# A minibinder for Corynebacterium Holliday junction resolvase

The target was Holliday junction resolvase from Corynebacterium.

Target sequence: MSNRNKQKGDRAERAVRDYLQTIWPNTRRTRAGWDEDLGDVIADTPRGLLCIQVKDVATPQWKTWFTQLEDQVQTLRANTTKPVVGGVLIWKTRGNANPATWRTITTLNHLPQLIGEP

Starting binder: GDYRKDKYTLKFIFPSGSIREVTASYDPEDSEGEPDYQFYPARVKTSDGIHEFLIANEKPELTDSDTITVELKPR

A model of the two together, with the target as the first chain:
Amino acid sequence: MSNRNKQKGDRAERAVRDYLQTIWPNTRRTRAGWDEDLGDVIADTPRGLLCIQVKDVATPQWKTWFTQLEDQVQTLRANTTKPVVGGVLIWKTRGNANPATWRTITTLNHLPQLIGEP
Amino acid sequence: GDYRKDKYTLKFIFPSGSIREVTASYDPEDSEGEPDYQFYPARVKTSDGIHEFLIANEKPELTDSDTITVELKPR
Repeated sequence: MSNRNKQKGDRAERAVRDYLQTIWPNTRRTRAGWDEDLGDVIADTPRGLLCIQVKDVATPQWKTWFTQLEDQVQTLRANTTKPVVGGVLIWKTRGNANPATWRTITTLNHLPQLIGEP
Repeated sequence: GDYRKDKYTLKFIFPSGSIREVTASYDPEDSEGEPDYQFYPARVKTSDGIHEFLIANEKPELTDSDTITVELKPR
């Protein structure tokens, strides 16, 4: 069970990394050996770094997931001099292997940082 | 039933006083089975193009307004 879930999570993370690299070439997965938890994927966008959690699970844990994402965003801000635009969750759609169609989820209070001032 | 509107304006007021508005949609199917959150698809234009988000908001009190205003605090 835990090994299968880890394999599913790893595949979903690699799919997101690979897709986002077609847009932002320096997108990378976070590494297991890092001292800090920085989410699953870091996208290096023209406006700054984007902290990404990738979820391939049937039952959501929204409060837990958003709390963890906020902590990861703050940790990322503390560990870089680059701007950090915020964080998103990417939730794999069941039965769909195309990450471009998966749900990108943020909270209302964090959306303005992602989209920026006019 | 749900008395929320089909479309909302999300109005963000930045610490500088700048304002950004985003149109978001409400479809109860997007929130089906989610006891703690409502989800709103929104299309947002940025310098990188048009992006689609599913915006999660904890189920607060329902509102009659077409506009949801968020005042941002300084970081």

Nothing was measured at the bench, so every structure and every change in binding described here is a prediction.

## Position 54 and the binder's sheet

Round 1 made F14V in strand 1, with L54I and N57S in strand 4. The parent, meaning the best design so far, was the starting binder, which could not be placed reliably enough to assign contacts. The predicted outcome was a loss of binding. The variant's placement was also uncertain, leaving the loss unexplained.

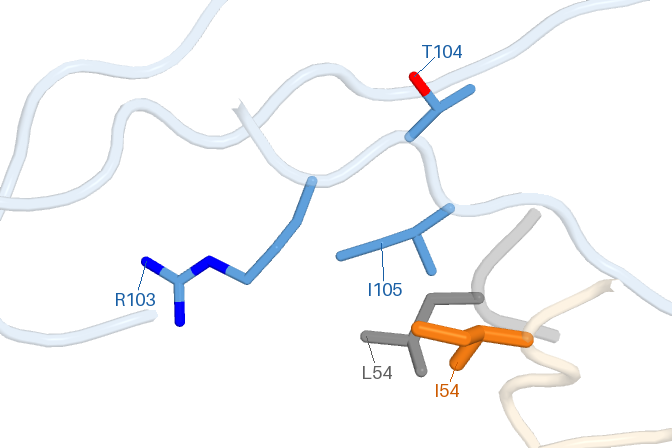
L54I is shown near target R103, T104 and I105, with the old side chain gray, the new one orange and target residues blue. Only one of the repeated predictions is pictured each time, with dashes for its possible hydrogen bonds; some don't hold up in repeat predictions, and the text doesn't count them.

Round 2 combined F14N with E52P and L54G in strand 4 of the same parent. Together, the edits were predicted to disfavor binding. No dependable contacts emerged, although proline and glycine both tend to destabilize strands and may have done so here.

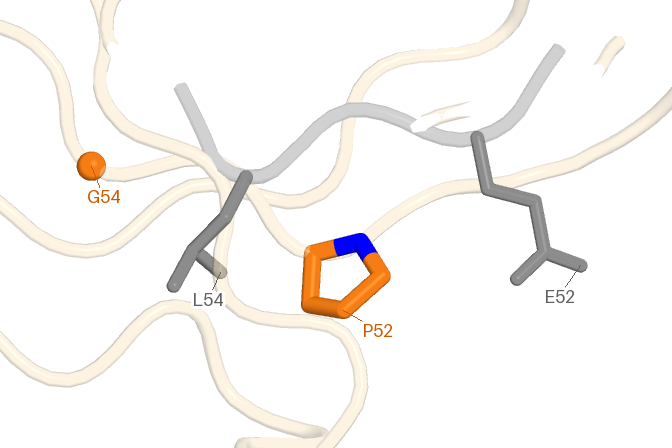
L54G and E52P are shown with the parent laid onto the variant's pose.

Round 3 paired the loop edit D48Y with F53K in strand 4. This variant was expected to bind less tightly than the parent. It had no well-defined position on the target, so the cause remained open.

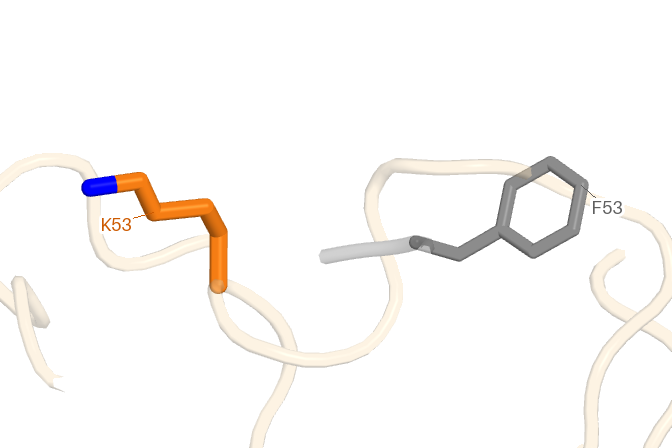
F53K is shown with the parent superimposed on the variant's pose.

Round 4 exchanged hydrophobic residues, with F12L in strand 1 and L54F in strand 4. Modelled binding after these edits was reduced. The complex was again too uncertain to show why.

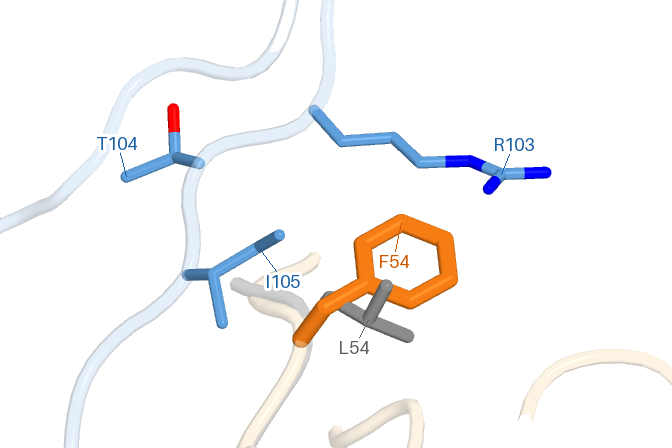
L54F is shown near target R103, T104 and I105.

Round 5 put a charge in strand 4 with L54K and removed one from the C-terminal tail with R75I. The binder was predicted to hold the target less avidly than the parent. Neither new side chain could be assigned a partner.

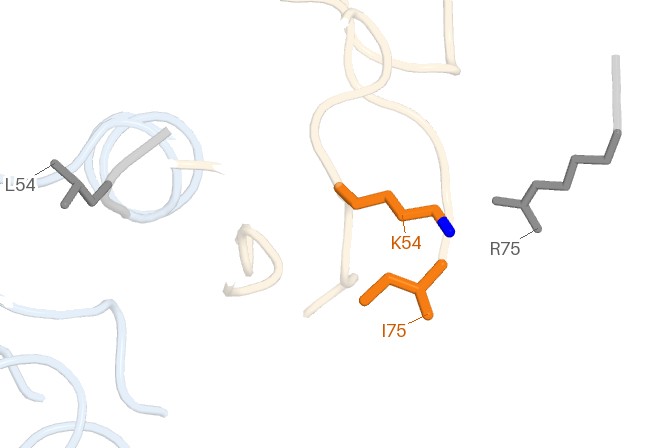
L54K and R75I are shown with the parent laid onto the variant's pose.

Round 6 joined I19F in strand 2 to the small, polar L54S. The pair made for a worse predicted binder, still without a settled binding mode.

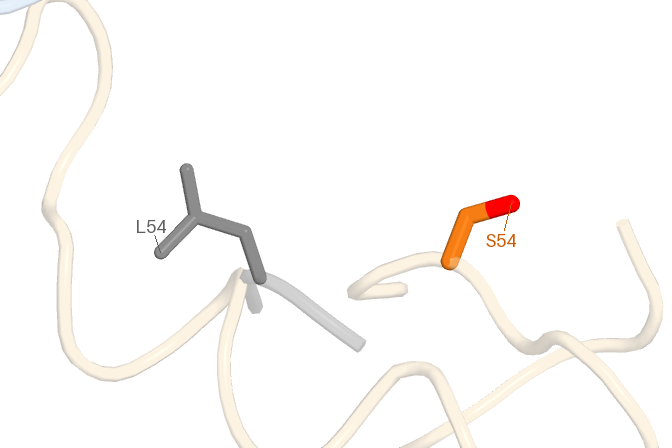
L54S is shown with the parent superimposed on the variant's pose.

Round 7 made F14K, R20I and L54M, in strands 1, 2 and 4. The computed outcome was a loss, with no trustworthy contacts to explain it. The starting binder remained the parent.

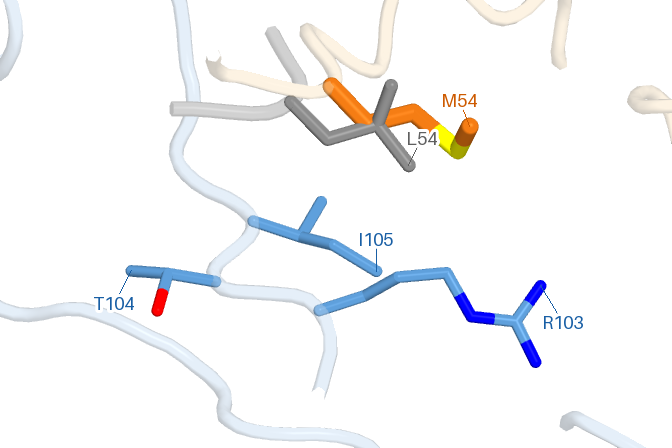
L54M is shown near target R103, T104 and I105.

Round 8 shortened two leucines, with L54V in strand 4 and L72V in the tail. These edits were predicted to favor binding, and the variant became the parent. Binder V54 formed backbone hydrogen bonds with target T104 and T106 and lay against I105, pairing strand 4 with a target strand. Binder V72 rested on target P112. Valine's preference for strands or a better fit in the tail could have helped, but the edits were not tested separately.

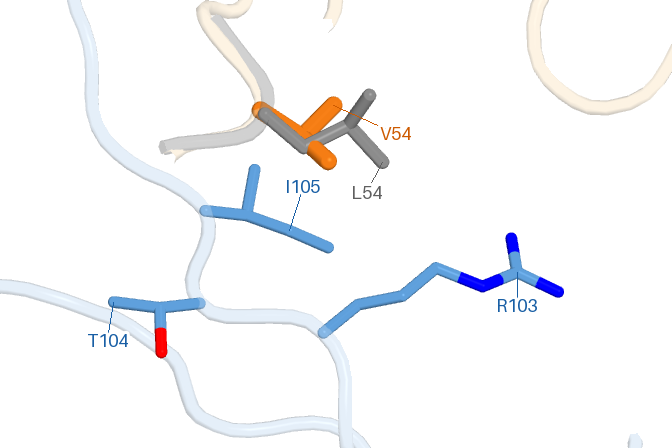
L54V is shown near target R103, T104 and I105.

## The surface facing target L108 to I115

Round 9 made V54L, N57I and R75Q. In the parent, V54 paired with the target strand, N57 in strand 4 had no stable partner, and R75 grazed target Q113. The variant was expected to bind far more tightly, and all three edits were carried forward.

Binder L54 kept the contacts that valine had made, showing that the pairing did not require valine. Binder I57 and E61 now met target L108. Binder Q75 lay against target R77, P83 and V84 and hydrogen-bonded to the V84 backbone. Covering a target leucine with isoleucine and securing the tail were both plausible contributions.

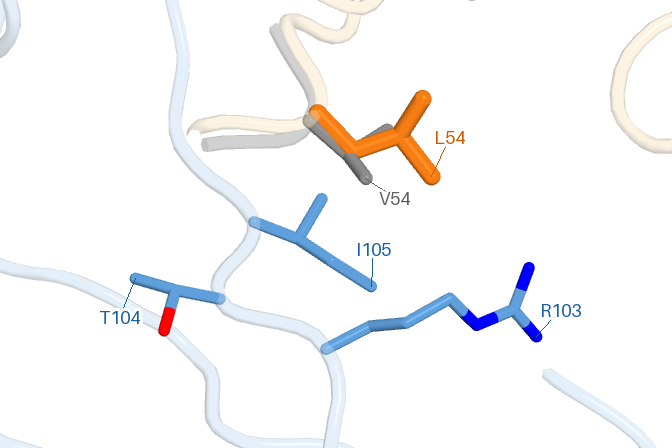
V54L is shown near target R103, T104 and I105.

Round 10 enlarged two residues that touched target L108, through I57W and, in strand 5, V70F. Predicted binding was greatly reduced, and the parent stayed. Both rings still touched L108, but binder L10 and E61 lost it, and binder S18 left target P118. New contacts elsewhere, including binder F39 with target I105, did not compensate. The rings probably crowded the site and shifted the binder.

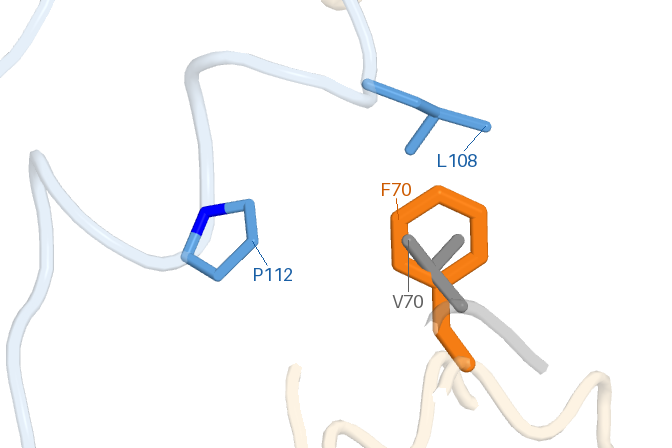
V70F is shown near target L108 and P112.

Round 11 made I55E and Q75V. Binder I55, in strand 4, had rested on target L111, and Q75 on target R77, P83 and V84. The variant was predicted to bind far less avidly than the parent and could no longer be placed reliably. A charge facing leucine was a likely cause, although valine also lacked glutamine's hydrogen-bonding side chain.

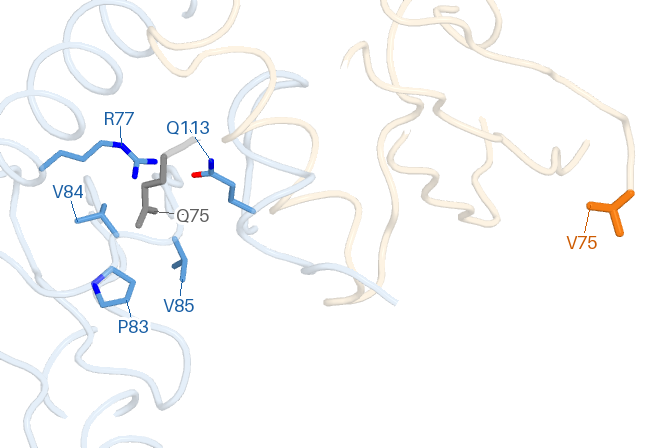
Q75V is shown on the parent's pose near target R77, P83, V84 and Q113.

Round 12 combined F14R, D48W and F53I. Binder F14 had touched target P112, G116 and E117, D48 had brushed target R47, and F53 had nestled among target T104, L111, L114 and I115. The edits made for a much worse predicted binder.

Binder R14 formed a salt bridge with target E117, and binder W48 reached target W24. However, position 14 lost target P112 and G116, position 53 lost target L114 and I115, and binder T46 also left I115. The nonpolar coverage given up with the phenylalanines probably outweighed the gains.

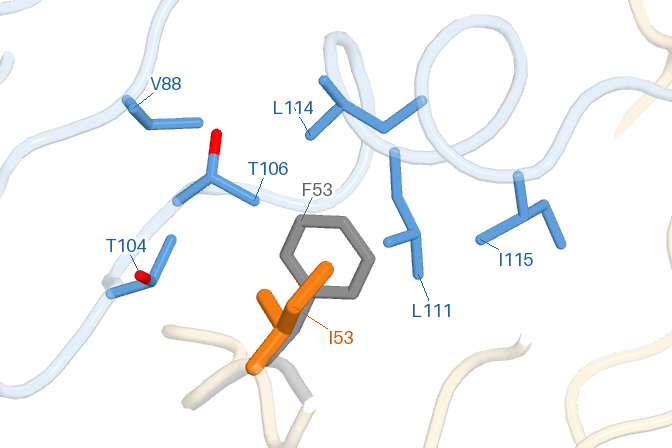
F53I is shown near target T104, L111, L114 and I115.

Round 13 made V22Y in strand 2 and E58W in strand 4. Binder V22 had scarcely reached target I115, while E58 had formed a salt bridge with target K63. The predicted outcome was a loss. Binder Y22 met I115, but W58 found no lasting partner, and binder S18 lost its hold on target E117 and P118. The added packing apparently did not repay the lost polar interactions.

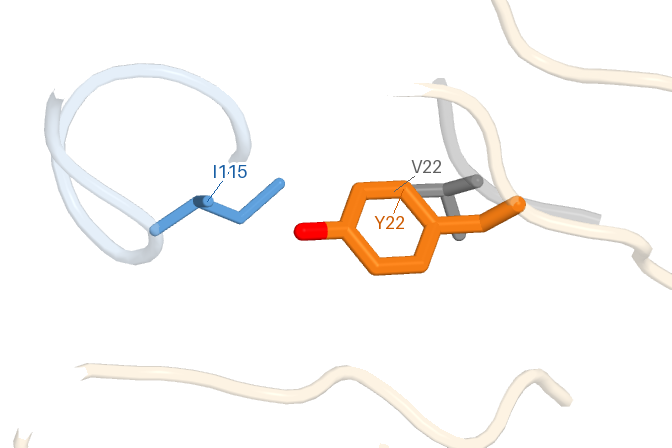
V22Y is shown near target I115.

Round 14 made S16T in a loop, I55K in strand 4 and I68Q in strand 5. Binder S16 had hydrogen-bonded to target E117, I55 had touched target L111, and I68 had grazed target L108. The edits were predicted to disfavor binding strongly, and the binding mode became uncertain. As in round 11, a charge at position 55 was a reasonable suspect, though neither round isolated it.

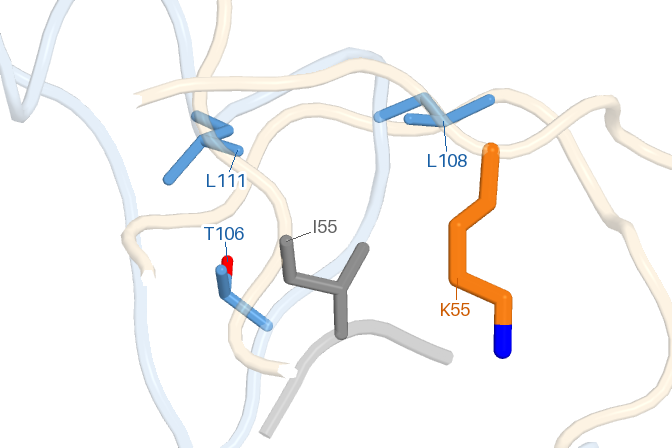
I55K is shown on the parent's pose near target T106, L108 and L111.

Round 15 combined L10Y in strand 1 with R20L and L54F. Binder L10 had touched target L108, and L54 had paired with the target strand. Binder R20 had lain along target I115 and P118, hydrogen-bonding to the backbone of I115 and G116. The variant was expected to bind far less tightly than the parent, and it yielded no reliable complex. Leucine could not supply arginine's hydrogen bonds, and the new rings may have fitted poorly.

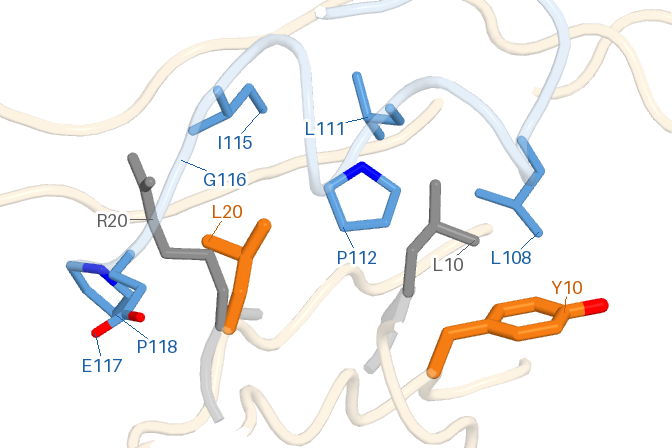
R20L and L10Y are shown near target L108, I115, G116 and P118.

## The flanking contacts and strand 4

Round 16 paired D48W with A56Q in strand 4. Binder D48 had brushed target R47, while A56 had sat against target F66 and formed a backbone hydrogen bond with T106. Computed binding was sharply reduced.

Binder W48 reached target I23, W24 and L114, and Q56 added contacts with target T107 and the L108 backbone. Meanwhile, binder T46, E58 and E61 lost target I115, K63 and L108, respectively. The larger side chains may have displaced the binder, making new contacts at the expense of the overall fit.

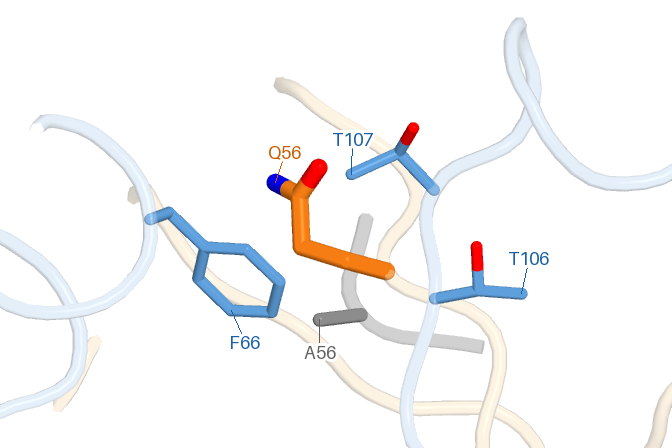
A56Q is shown near target F66, T106 and T107.

Round 17 made D30W and I55S. Binder D30, in a loop, had formed a salt bridge with target R103, and I55 had covered target L111. The variant was predicted to bind far less avidly than the parent, and its position became undefined. Either lost interaction could have mattered. Because serine is uncharged, the feature shared by all three substitutions at position 55 was the removal of a hydrophobic side chain.

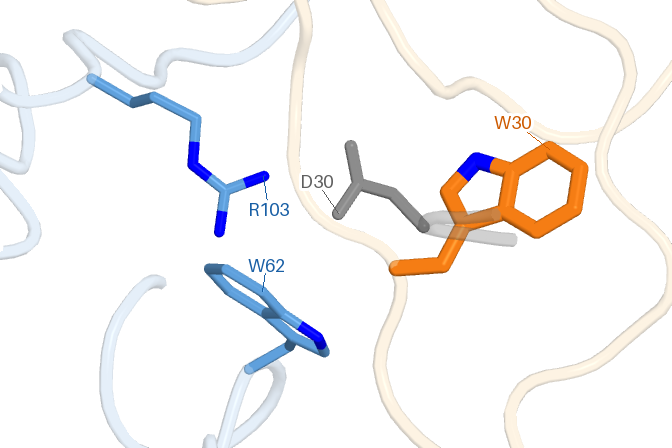
D30W is shown on the parent's pose near target W62 and R103.

Round 18 made F14Y and E52D. Binder F14 had lain against target P112, G116 and E117, whereas E52 had only skimmed target T104. The edits made for a better predicted binder, and both were kept.

Binder Y14 preserved the ring's contacts and added hydrogen bonds to the backbone of target P112 and G116, while D52 remained marginal. Binder D48 gained target W24 and P46, although some contacts lapsed, including that of binder Q75 with target R77. The tyrosine hydroxyl offered the simplest explanation, but a contribution from E52D could not be excluded.

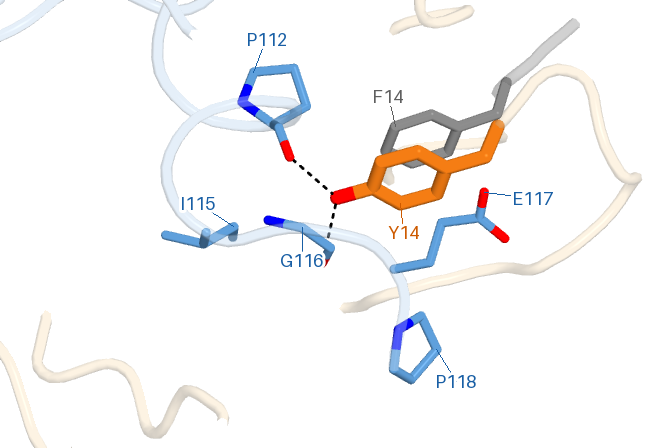
F14Y is shown near target P112, G116 and E117.

## The whole interface

The best design came from round 18. It differed from the start by F14Y, E52D, N57I, L72V and R75Q, and was predicted to bind far better.

Final binder: GDYRKDKYTLKFIYPSGSIREVTASYDPEDSEGEPDYQFYPARVKTSDGIHDFLIAIEKPELTDSDTITVEVKPQ

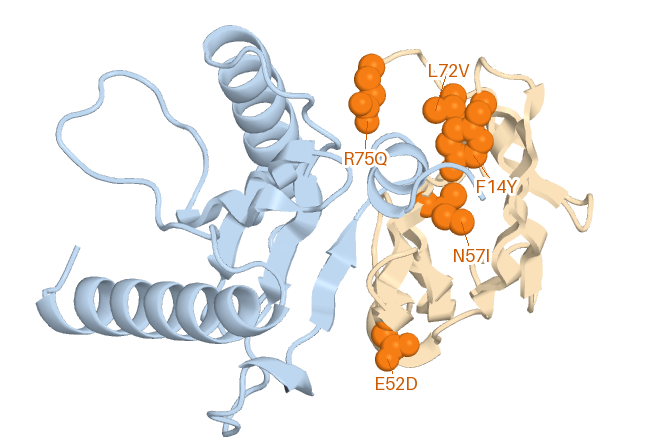
The final complex is shown with the target pale blue, the binder pale orange and the side chains that differ from the start as orange spheres.

The predictions favored a binder whose strand 4 paired with target T104 and T106 through the backbone of positions 54 and 56. Leucine or valine served at 54, and a small alanine at 56. Beside this pairing, binder F12, F53 and I55 covered a hydrophobic patch around target L111 and I115. Aliphatic residues at binder positions 10, 57 and 70 surrounded target L108, binder V72 met target P112, and binder Y37 and F39 lay against target W62.

Around that core, the predictions favored polar partners. Binder Y14 and R20 hydrogen-bonded to the target backbone, S16 and S18 to target E117, and Q75 to target Q113. Binder D30 and D48 formed salt bridges with target R103 and R47, respectively.

Although edits were always tested in combination, the predictions argued against charged or polar residues at binder position 55, removal of the rings at 14 and 53, and loss of the polar side chains at 20 and 30. They also disfavored added bulk at 48, 56, 57 and 70, even when it created new contacts.